Single and paired edits to a nanobody against a DUF1653 domain-containing protein

The starting design is a nanobody (VHH) of 120 residues, modelled against a DUF1653 domain-containing protein. No experimental measurements are used, and all structures and binding effects are computational predictions.

Target sequence: MQQSLKPGIYQHYKGGKYQVHHIATHSETGELMVVYQTLYGNFDFWVRPLSMFCEHVTVDDVATPRFKYICEPDA

Starting design: QVQLQESGGGLVQAGGSLRLSCAASGSTSSIDIMGWYRQAPGKEREQVAGIARRGTKMYADSVKGRFTISRDNDTVYLQMNSLKPEDTAVYYCAAEVFDYGRYGERKLYWGQGTQVTVSS

Structure prediction before any mutation:
């Protein structure tokens, strides 16, 4: 399992765009969590297990990343 | 619900500059990201640049350092410097509206497209 993830802008296969900021450790379980922020709505911070963030899904018979890296944000 | 009007394309020599503009009208308060995509003949449409409502800017690696996106109210601009023949494409303004669900399902609105041709 990859224990790092490149920070930057990612797109969910359904279209949503997010900024990935950090990988955090869940203090109770030790699970690695991706900390990411919506680029829409209220720009909320969300978390998701690293393994789930990095999964592939099948879309029209094509293996597709659930979240695809797009670029670095411009500061 | 959202209408987009681009302008500013044209023919330019390599190394030159162009500035594209895109004015949004209609339900513009719902737009989360505005930006530019481009499509060259025989290729898929690709994102060139985008700007989120709170100012986060996004650029394709191929244009980073050469192109600058900016926003003034409901109008976005793409300043394109140091143009290369590889930048030749139809450039489309895009408005992205996301549902506030768990995955942000995206609805895209497109402009009519403006041709940018960069000659050597």
């Amino acid at each position: 399992m990859q224990q790092s993830l490149k920070p930057g802008i990612y797109q969910h296969y359904k279209g949503g765009k997010y900024q990935v900021h950090h990988i955090a450790t869940h203090s109770e379980t030790g699970e690695l969590m991706v900390v990411y922020q919506t680029l829409y709505g209220n720009f909320d911070f969300w978390v998701r297990p690293l393994s789930m963030f990095c999964e592939h899904v099948t879309v029209d018979d094509v293996a597709t990343p659930r979240f695809k890296y797009i670029c670095e944000p411009d500061a | 619900q959202v209408q987009l009007q681009e302008s500013g394309g044209g023919l330019v020599q390599a190394g030159g500059s162009l500035r594209l503009s895109c004015a949004a009208s209609g339900s513009t308060s719902s737009i989360d990201i505005m930006g530019w995509y481009r499509q060259a003949p025989g290729k898929e449409r690709e994102q060139v640049a985008g700007i989120a409502r709170r100012g986060t800017k996004m650029y394709a690696d191929s244009v980073k350092g050469r192109f600058t996106i900016s926003r003034d109210n409901d109008t976005v601009y793409l300043q394109m410097n140091s143009l290369k023949p590889e930048d030749t494409a139809v450039y489309y303004c895009a408005a992205e509206v996301f549902d506030y669900g768990r995955y942000g399902e995206r609805k895209l609105y497109w402009g009519q497209g403006t041709q940018v041709t960069v000659s050597s």

Numbering is sequential along each chain and follows no antibody scheme. The nanobody's CDR3 lies along target residues H12 to Y18 and reaches Y40. Its CDR2 meets target L39 and F43 and the tail around D74, while CDR1 touches target K17, Y40 and G41. Binder E96 and K64 form salt bridges with target K17 and E72, respectively. Every edit is to the binder, and each trial is compared with the working design, the best found up to that point.

Trial 1 makes Y100L+R102W in CDR3, where Y100 rests against target Y40 and G41, and R102 lies near the like-charged target R48. The variant ranks worse. It has no reliable pose, and either the lost ring or the added bulk could be responsible.

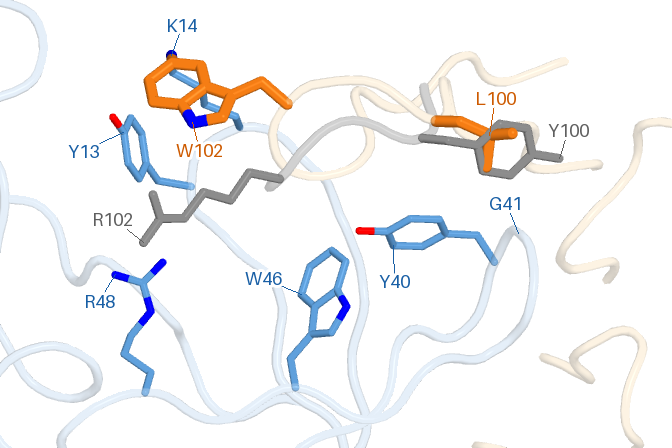
Y100L+R102W near target Y40, G41, W46 and R48; in all close-ups the old side chain is gray, the new one orange and the target blue. Throughout, dashed lines are the polar contacts of just the one model drawn; the discussion ignores those that don't recur across predictions.

Trial 2 tests R102H alone, again replacing the arginine near target R48. The ranking is essentially unchanged. The histidine only grazes target Y18, Y40 and W46. Removing the positive charge brings no evident gain, which suggests that the repulsion costs little.

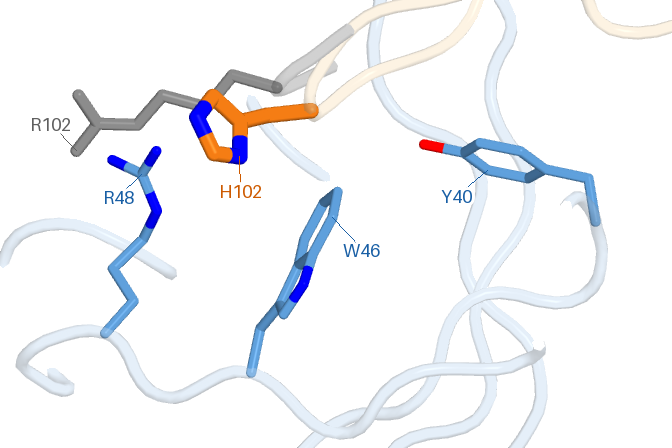
R102H with target Y40, W46 and R48.

Trial 3 combines R54Y+G101A. In CDR2, R54 lies against target F43, while G101 in CDR3 brushes target Y40 and W46. Predicted affinity decreases. The model finds no dependable pose, and this pair alone cannot show which edit is at fault.

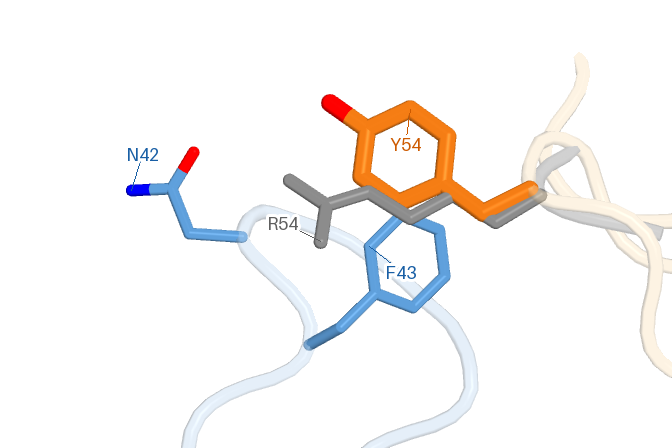
R54Y beside target N42 and F43.

Trial 4 makes K57R in CDR2, where the lysine contacts target D74 and shares a backbone hydrogen bond with it. The variant ranks about level with the working design. Arginine keeps the bond, though its packing on D74 and that of binder Y100 on target G41 lapse. A main-chain bond can plausibly survive such a conservative exchange.

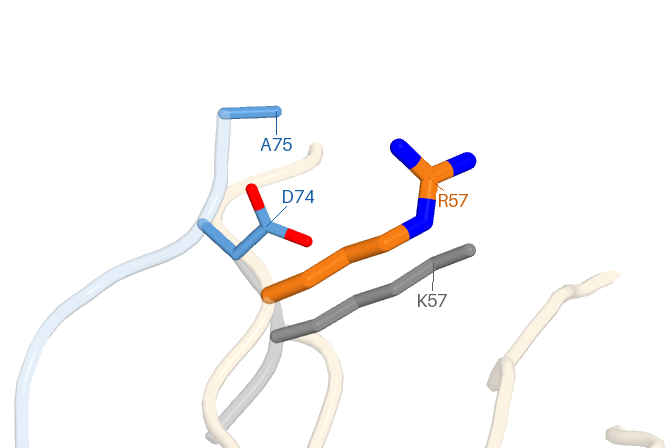
K57R beside target D74 and A75.

Trial 5 introduces R54P, replacing the arginine that lies on target F43. The edit is computed to be unfavorable, and no trustworthy pose emerges. Proline is short and restricts the backbone, so it may lose the contact or distort CDR2.

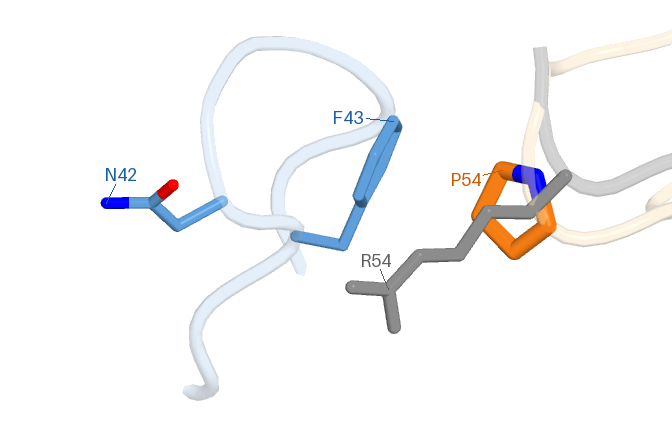
R54P with target N42 and F43.

Trial 6 pairs T56S+Y103N. T56 in CDR2 touches target L39. Y103 in CDR3 packs against target H12 and K14, and its backbone hydrogen-bonds to target G16 and Y18. The pair ranks lower, with an uncertain pose. Both edits remove packing surface, which may explain the decline, but their effects are not separated.

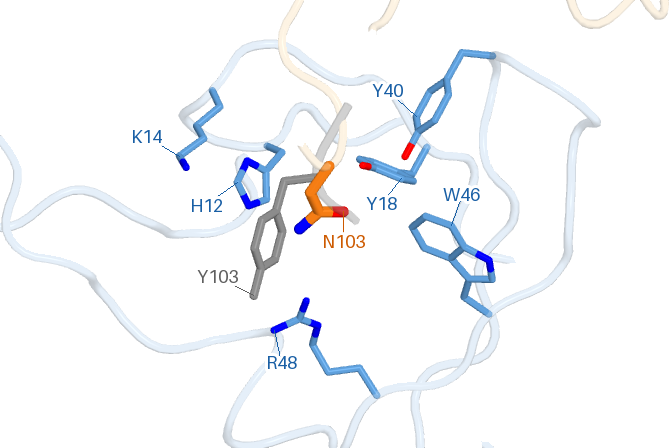
Y103N among target H12, K14, Y18, W46 and R48.

Trial 7 applies R54Y by itself at the contact with target F43. Predicted affinity falls, and the pose is again unresolved. The tyrosine is therefore enough to cause a loss without G101A. Although aromatic rings often pack well together, a rigid ring may fit poorly here.

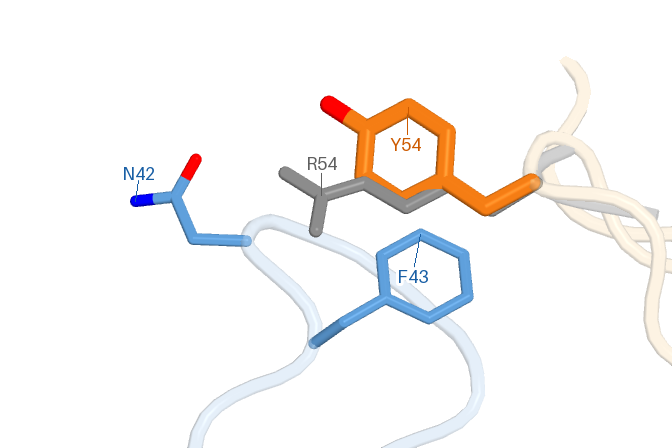
R54Y next to target N42 and F43.

Trial 8 makes T56G+Y103S, altering the threonine on target L39 and the tyrosine against target H12 and K14. This variant ranks worse and cannot be placed reliably. As in trial 6, shrinking both side chains probably removes useful packing, though neither edit can be blamed individually.

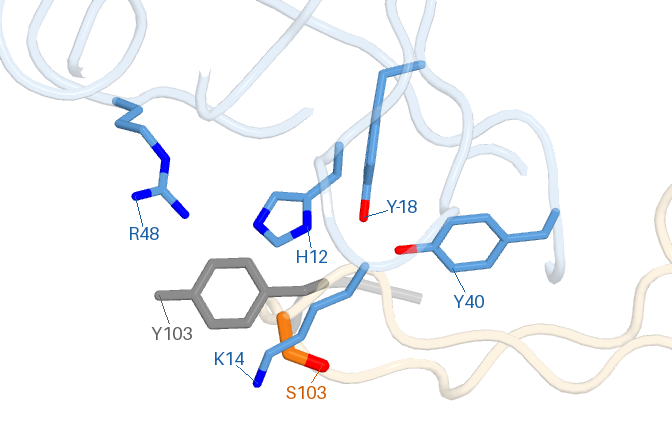
Y103S with target H12, K14, Y18, Y40 and R48.

Trial 9 combines F98Y+R106I in CDR3. F98 lies across target G15, G16, K17 and Y40, and R106 rests on target G15, near the positive charge of K17. Predicted affinity increases greatly, and both edits enter the working design. Y98 retains the packing except on G15 and adds a hydrogen bond to the K17 backbone. I106 stays on G15 and forms a backbone bond with target K14. Other hydrogen bonds shift, with binder Y103 gaining one to target Y36 and binder Q47 losing one to K17. The new hydroxyl and the removed charge are both plausible causes, which this trial cannot distinguish.

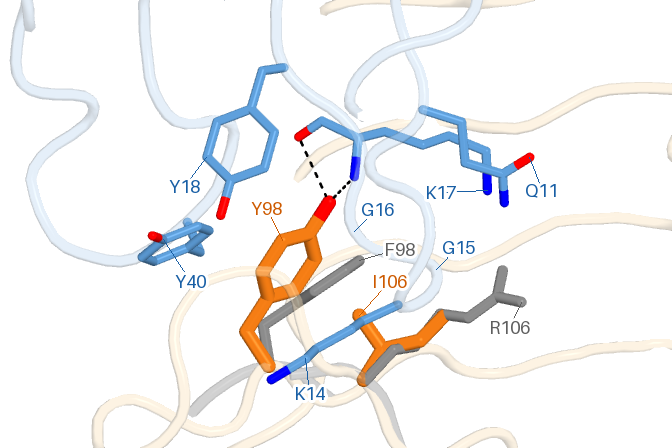
F98Y+R106I along target K14 to Y18 and Y40.

Trial 10 makes D32L+K57Y. D32 in CDR1 contacts target Y40, and K57 holds target D74 through packing and a backbone bond. The result is computed to be strongly unfavorable, with no credible pose. Two charged residues give way to more hydrophobic ones, and either site might need its polar character.

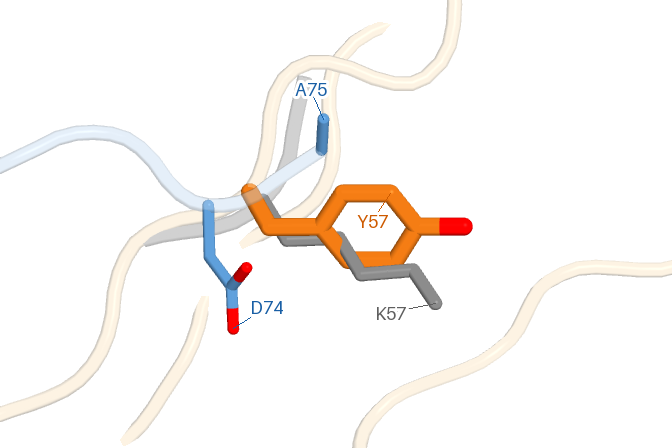
K57Y near target D74 and A75, with the variant laid onto the working design's pose.

Trial 11 introduces E105V in CDR3, where the glutamate lies against target K14. The variant ranks far lower. Valine makes no stable target contact, and hydrogen bonds from binder G104 to target G16 and from binder Y100 to target G41 disappear. A long acidic side chain likely suits the lysine and helps hold the loop in place.

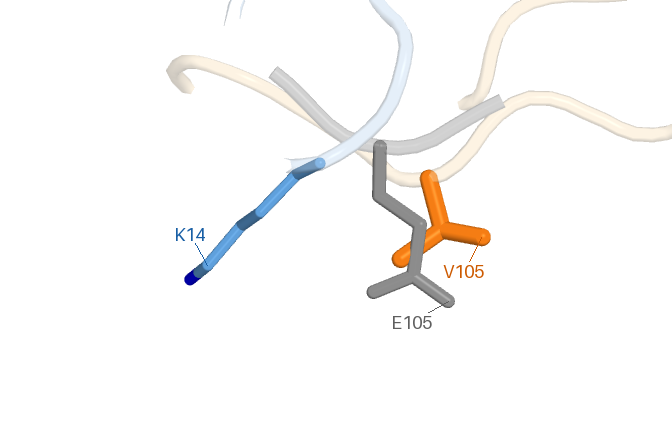
E105V beside target K14.

Trial 12 tests R54M at the arginine resting on target F43. Predicted affinity hardly moves, so the edit is not kept. Methionine preserves that contact, although binder A52 loses its own with F43. Together with the tyrosine and proline results, this suggests that a long, flexible chain matters more here than charge.

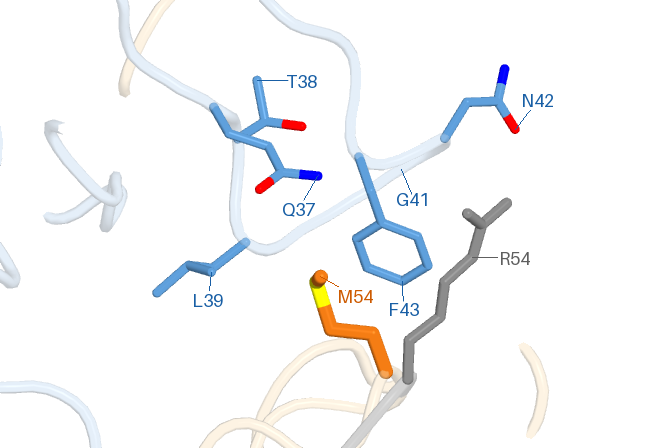
R54M near target L39, G41, N42 and F43.

Trial 13 makes A52V in CDR2, where the alanine touches target F43. The variant ranks higher and becomes the working design. Valine reaches both L39 and F43, and binder M58 gains contact with target K17, while a few contacts lapse, including binder I33 on L39. The added methyl groups probably fill space against this hydrophobic patch.

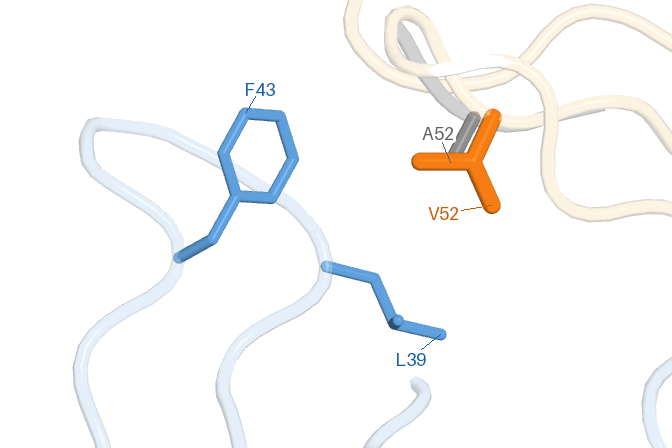
A52V with target L39 and F43.

Trial 14 pairs T56P+G104F. T56 now only skims target Q19, P73 and D74, whereas the G104 backbone hydrogen-bonds to target G16 and Y18. Predicted affinity decreases sharply. Proline contacts target I9, L39 and P73, and phenylalanine meets target Y40, but both bonds at 104 are gone, as is the contact of binder E105 with target K14. CDR3 may be displaced, though either edit could cause that.

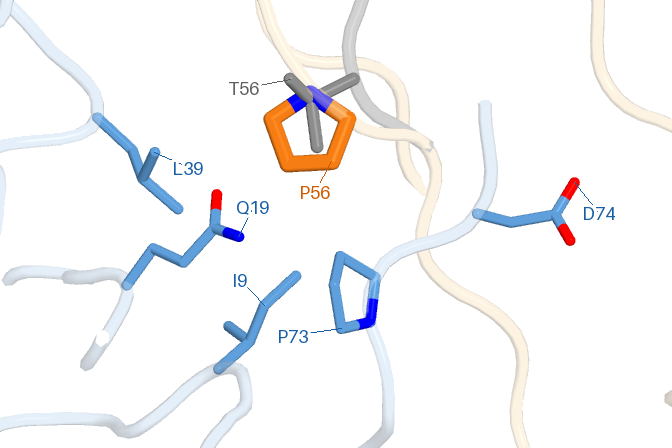
T56P among target I9, Q19, L39, P73 and D74.

Trial 15 places T56W at the same lightly engaged CDR2 position. The variant ranks much worse. Tryptophan packs against target Q37 and L39, while binder K57 loses contact with target A75. The contacts do not fully explain so large a drop, but the bulky ring may disturb how CDR2 sits.

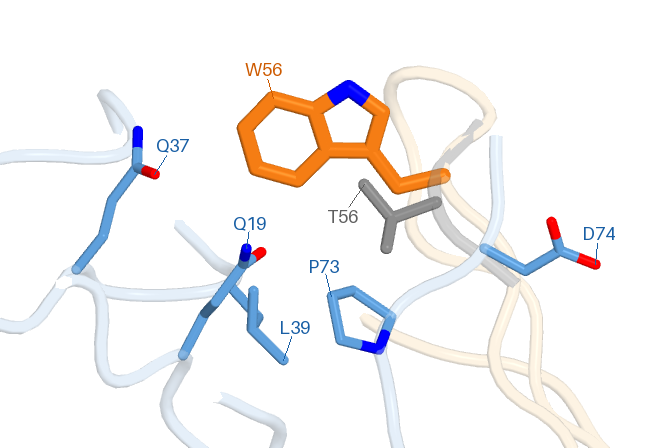
T56W with target Q19, Q37, L39, P73 and D74.

Trial 16 makes V52R, replacing the valine against target L39 and F43. The edit is computed to be highly unfavorable and leaves the pose undetermined. A long, charged side chain is probably ill suited to a hydrophobic site that accommodates alanine and favors valine.

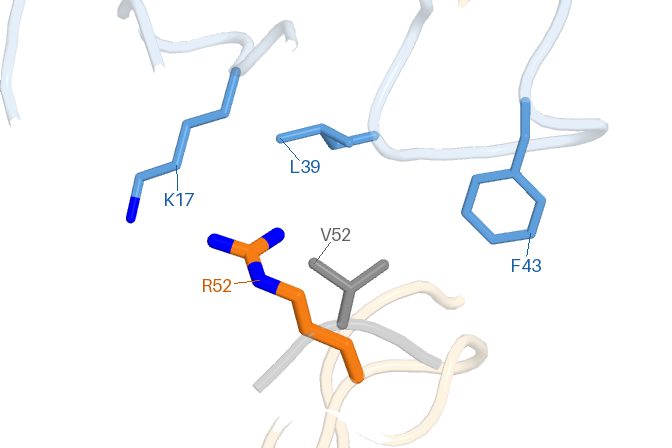
V52R near target K17, L39 and F43.

Trial 17 introduces G104W at the glycine whose backbone bonds to target G16 and Y18. The ranking stays about the same, and glycine is retained. Tryptophan keeps the G16 bond, loses the Y18 bond and packs against target H12, K14, Y18, W46 and F67. There is evidently room for a large ring, but its new packing may only offset the lost bond and flexibility.

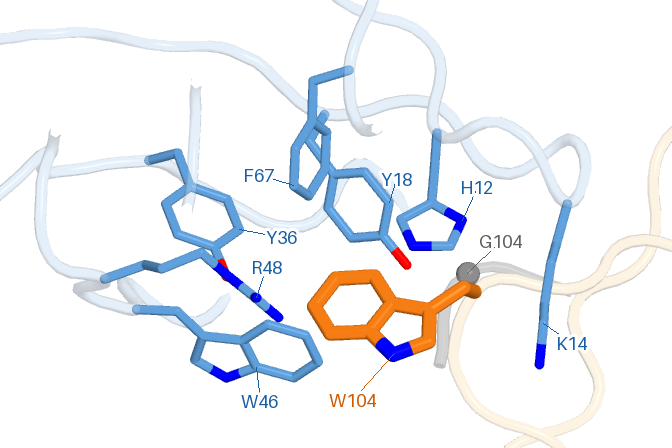
G104W among target H12, K14, Y18, W46 and F67.

Trial 18 combines R53L+Y98K. R53 in CDR2 has only marginal contact with target F43, while Y98 covers target G16 and Y40 and bonds to the K17 backbone. The pair ranks lower. Leucine packs on F43, but lysine keeps only the Y40 contact, and binder G104 loses its bond to target Y18. Loss of the tyrosine is a plausible cause, although R53L may contribute.

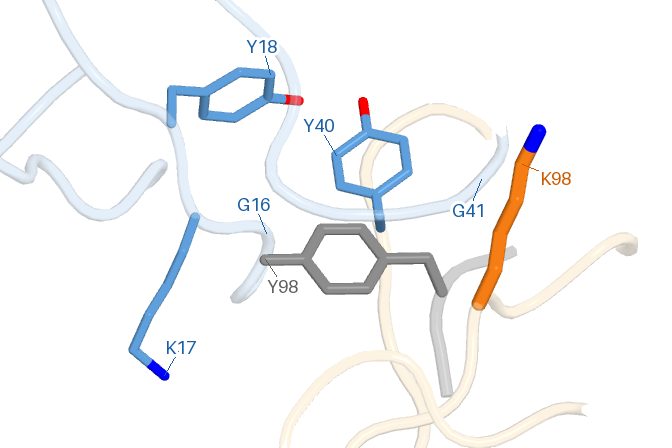
Y98K with target G16, K17, Y18 and Y40.

Trial 19 makes I106R, restoring the starting residue where isoleucine rests on target G15. Predicted affinity increases, and the edit is kept. Arginine packs on G15 and hydrogen-bonds to its backbone, despite the nearby charge of target K17. Hydrogen bonds also return from binder D32 and R53 to target G41, and from binder Q47 to K17. These bonds appear to outweigh any repulsion. The result suggests that F98Y drove the gain in trial 9, although A52V has since changed the background.

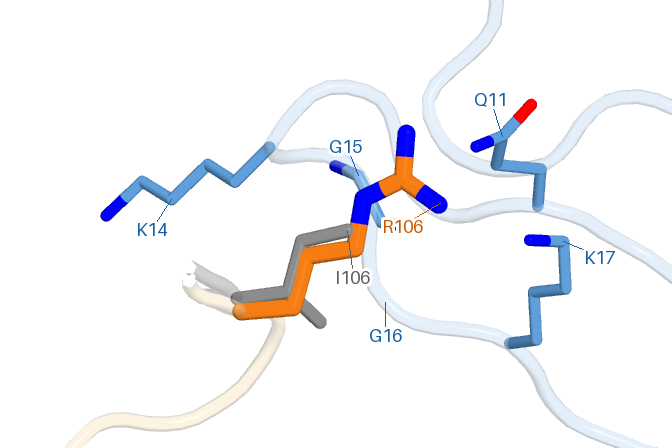
I106R near target K14, G15, G16 and K17.

The design from trial 19 is the best overall. It differs from the start only by A52V+F98Y, ranks far better, and has a confidently predicted interface.

Final design: QVQLQESGGGLVQAGGSLRLSCAASGSTSSIDIMGWYRQAPGKEREQVAGIVRRGTKMYADSVKGRFTISRDNDTVYLQMNSLKPEDTAVYYCAAEVYDYGRYGERKLYWGQGTQVTVSS

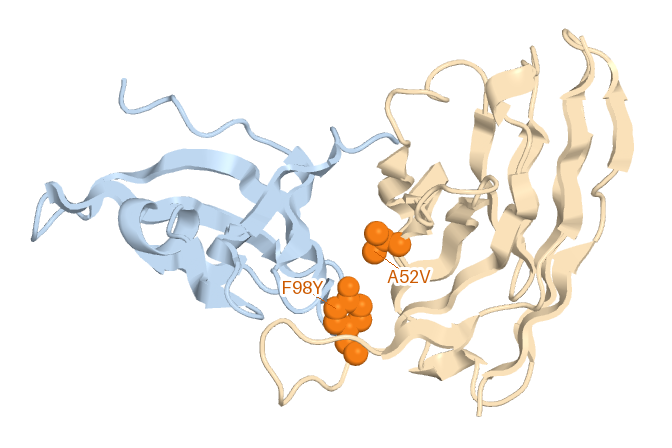
The final complex, with the target pale blue, the binder pale orange and the side chains that differ from the start as orange spheres.

The predictions favor a binder whose CDR3 follows target K14 to Y18 and satisfies its backbone with hydrogen bonds. Tyrosine at binder 98 suits this role, packing on target G16 and Y40 while bonding to the K17 backbone, and arginine at 106 is preferred to isoleucine beside target G15. Glutamates at binder 96 and 105 form salt bridges with target K17 and K14 in the final model, though only 105 is tested. Binder Y100 packs on target Y40, and Y103 on target H12, W46 and R48. Both seem worth retaining, with the caveat that they are changed only in paired edits.

In CDR2, the predictions favor a compact hydrophobic residue such as valine at 52 against target L39 and F43, and a long, flexible one at 54 on F43. Lysine or arginine serves at 57, where the backbone bonds to target D74. They disfavor arginine at 52, tyrosine or proline at 54, tryptophan at 56 and valine at 105. Neither removing the charge at 102 nor adding a large ring at 104 yields a computed benefit, so an apparent repulsion or an unfilled space does not necessarily mark a place to improve.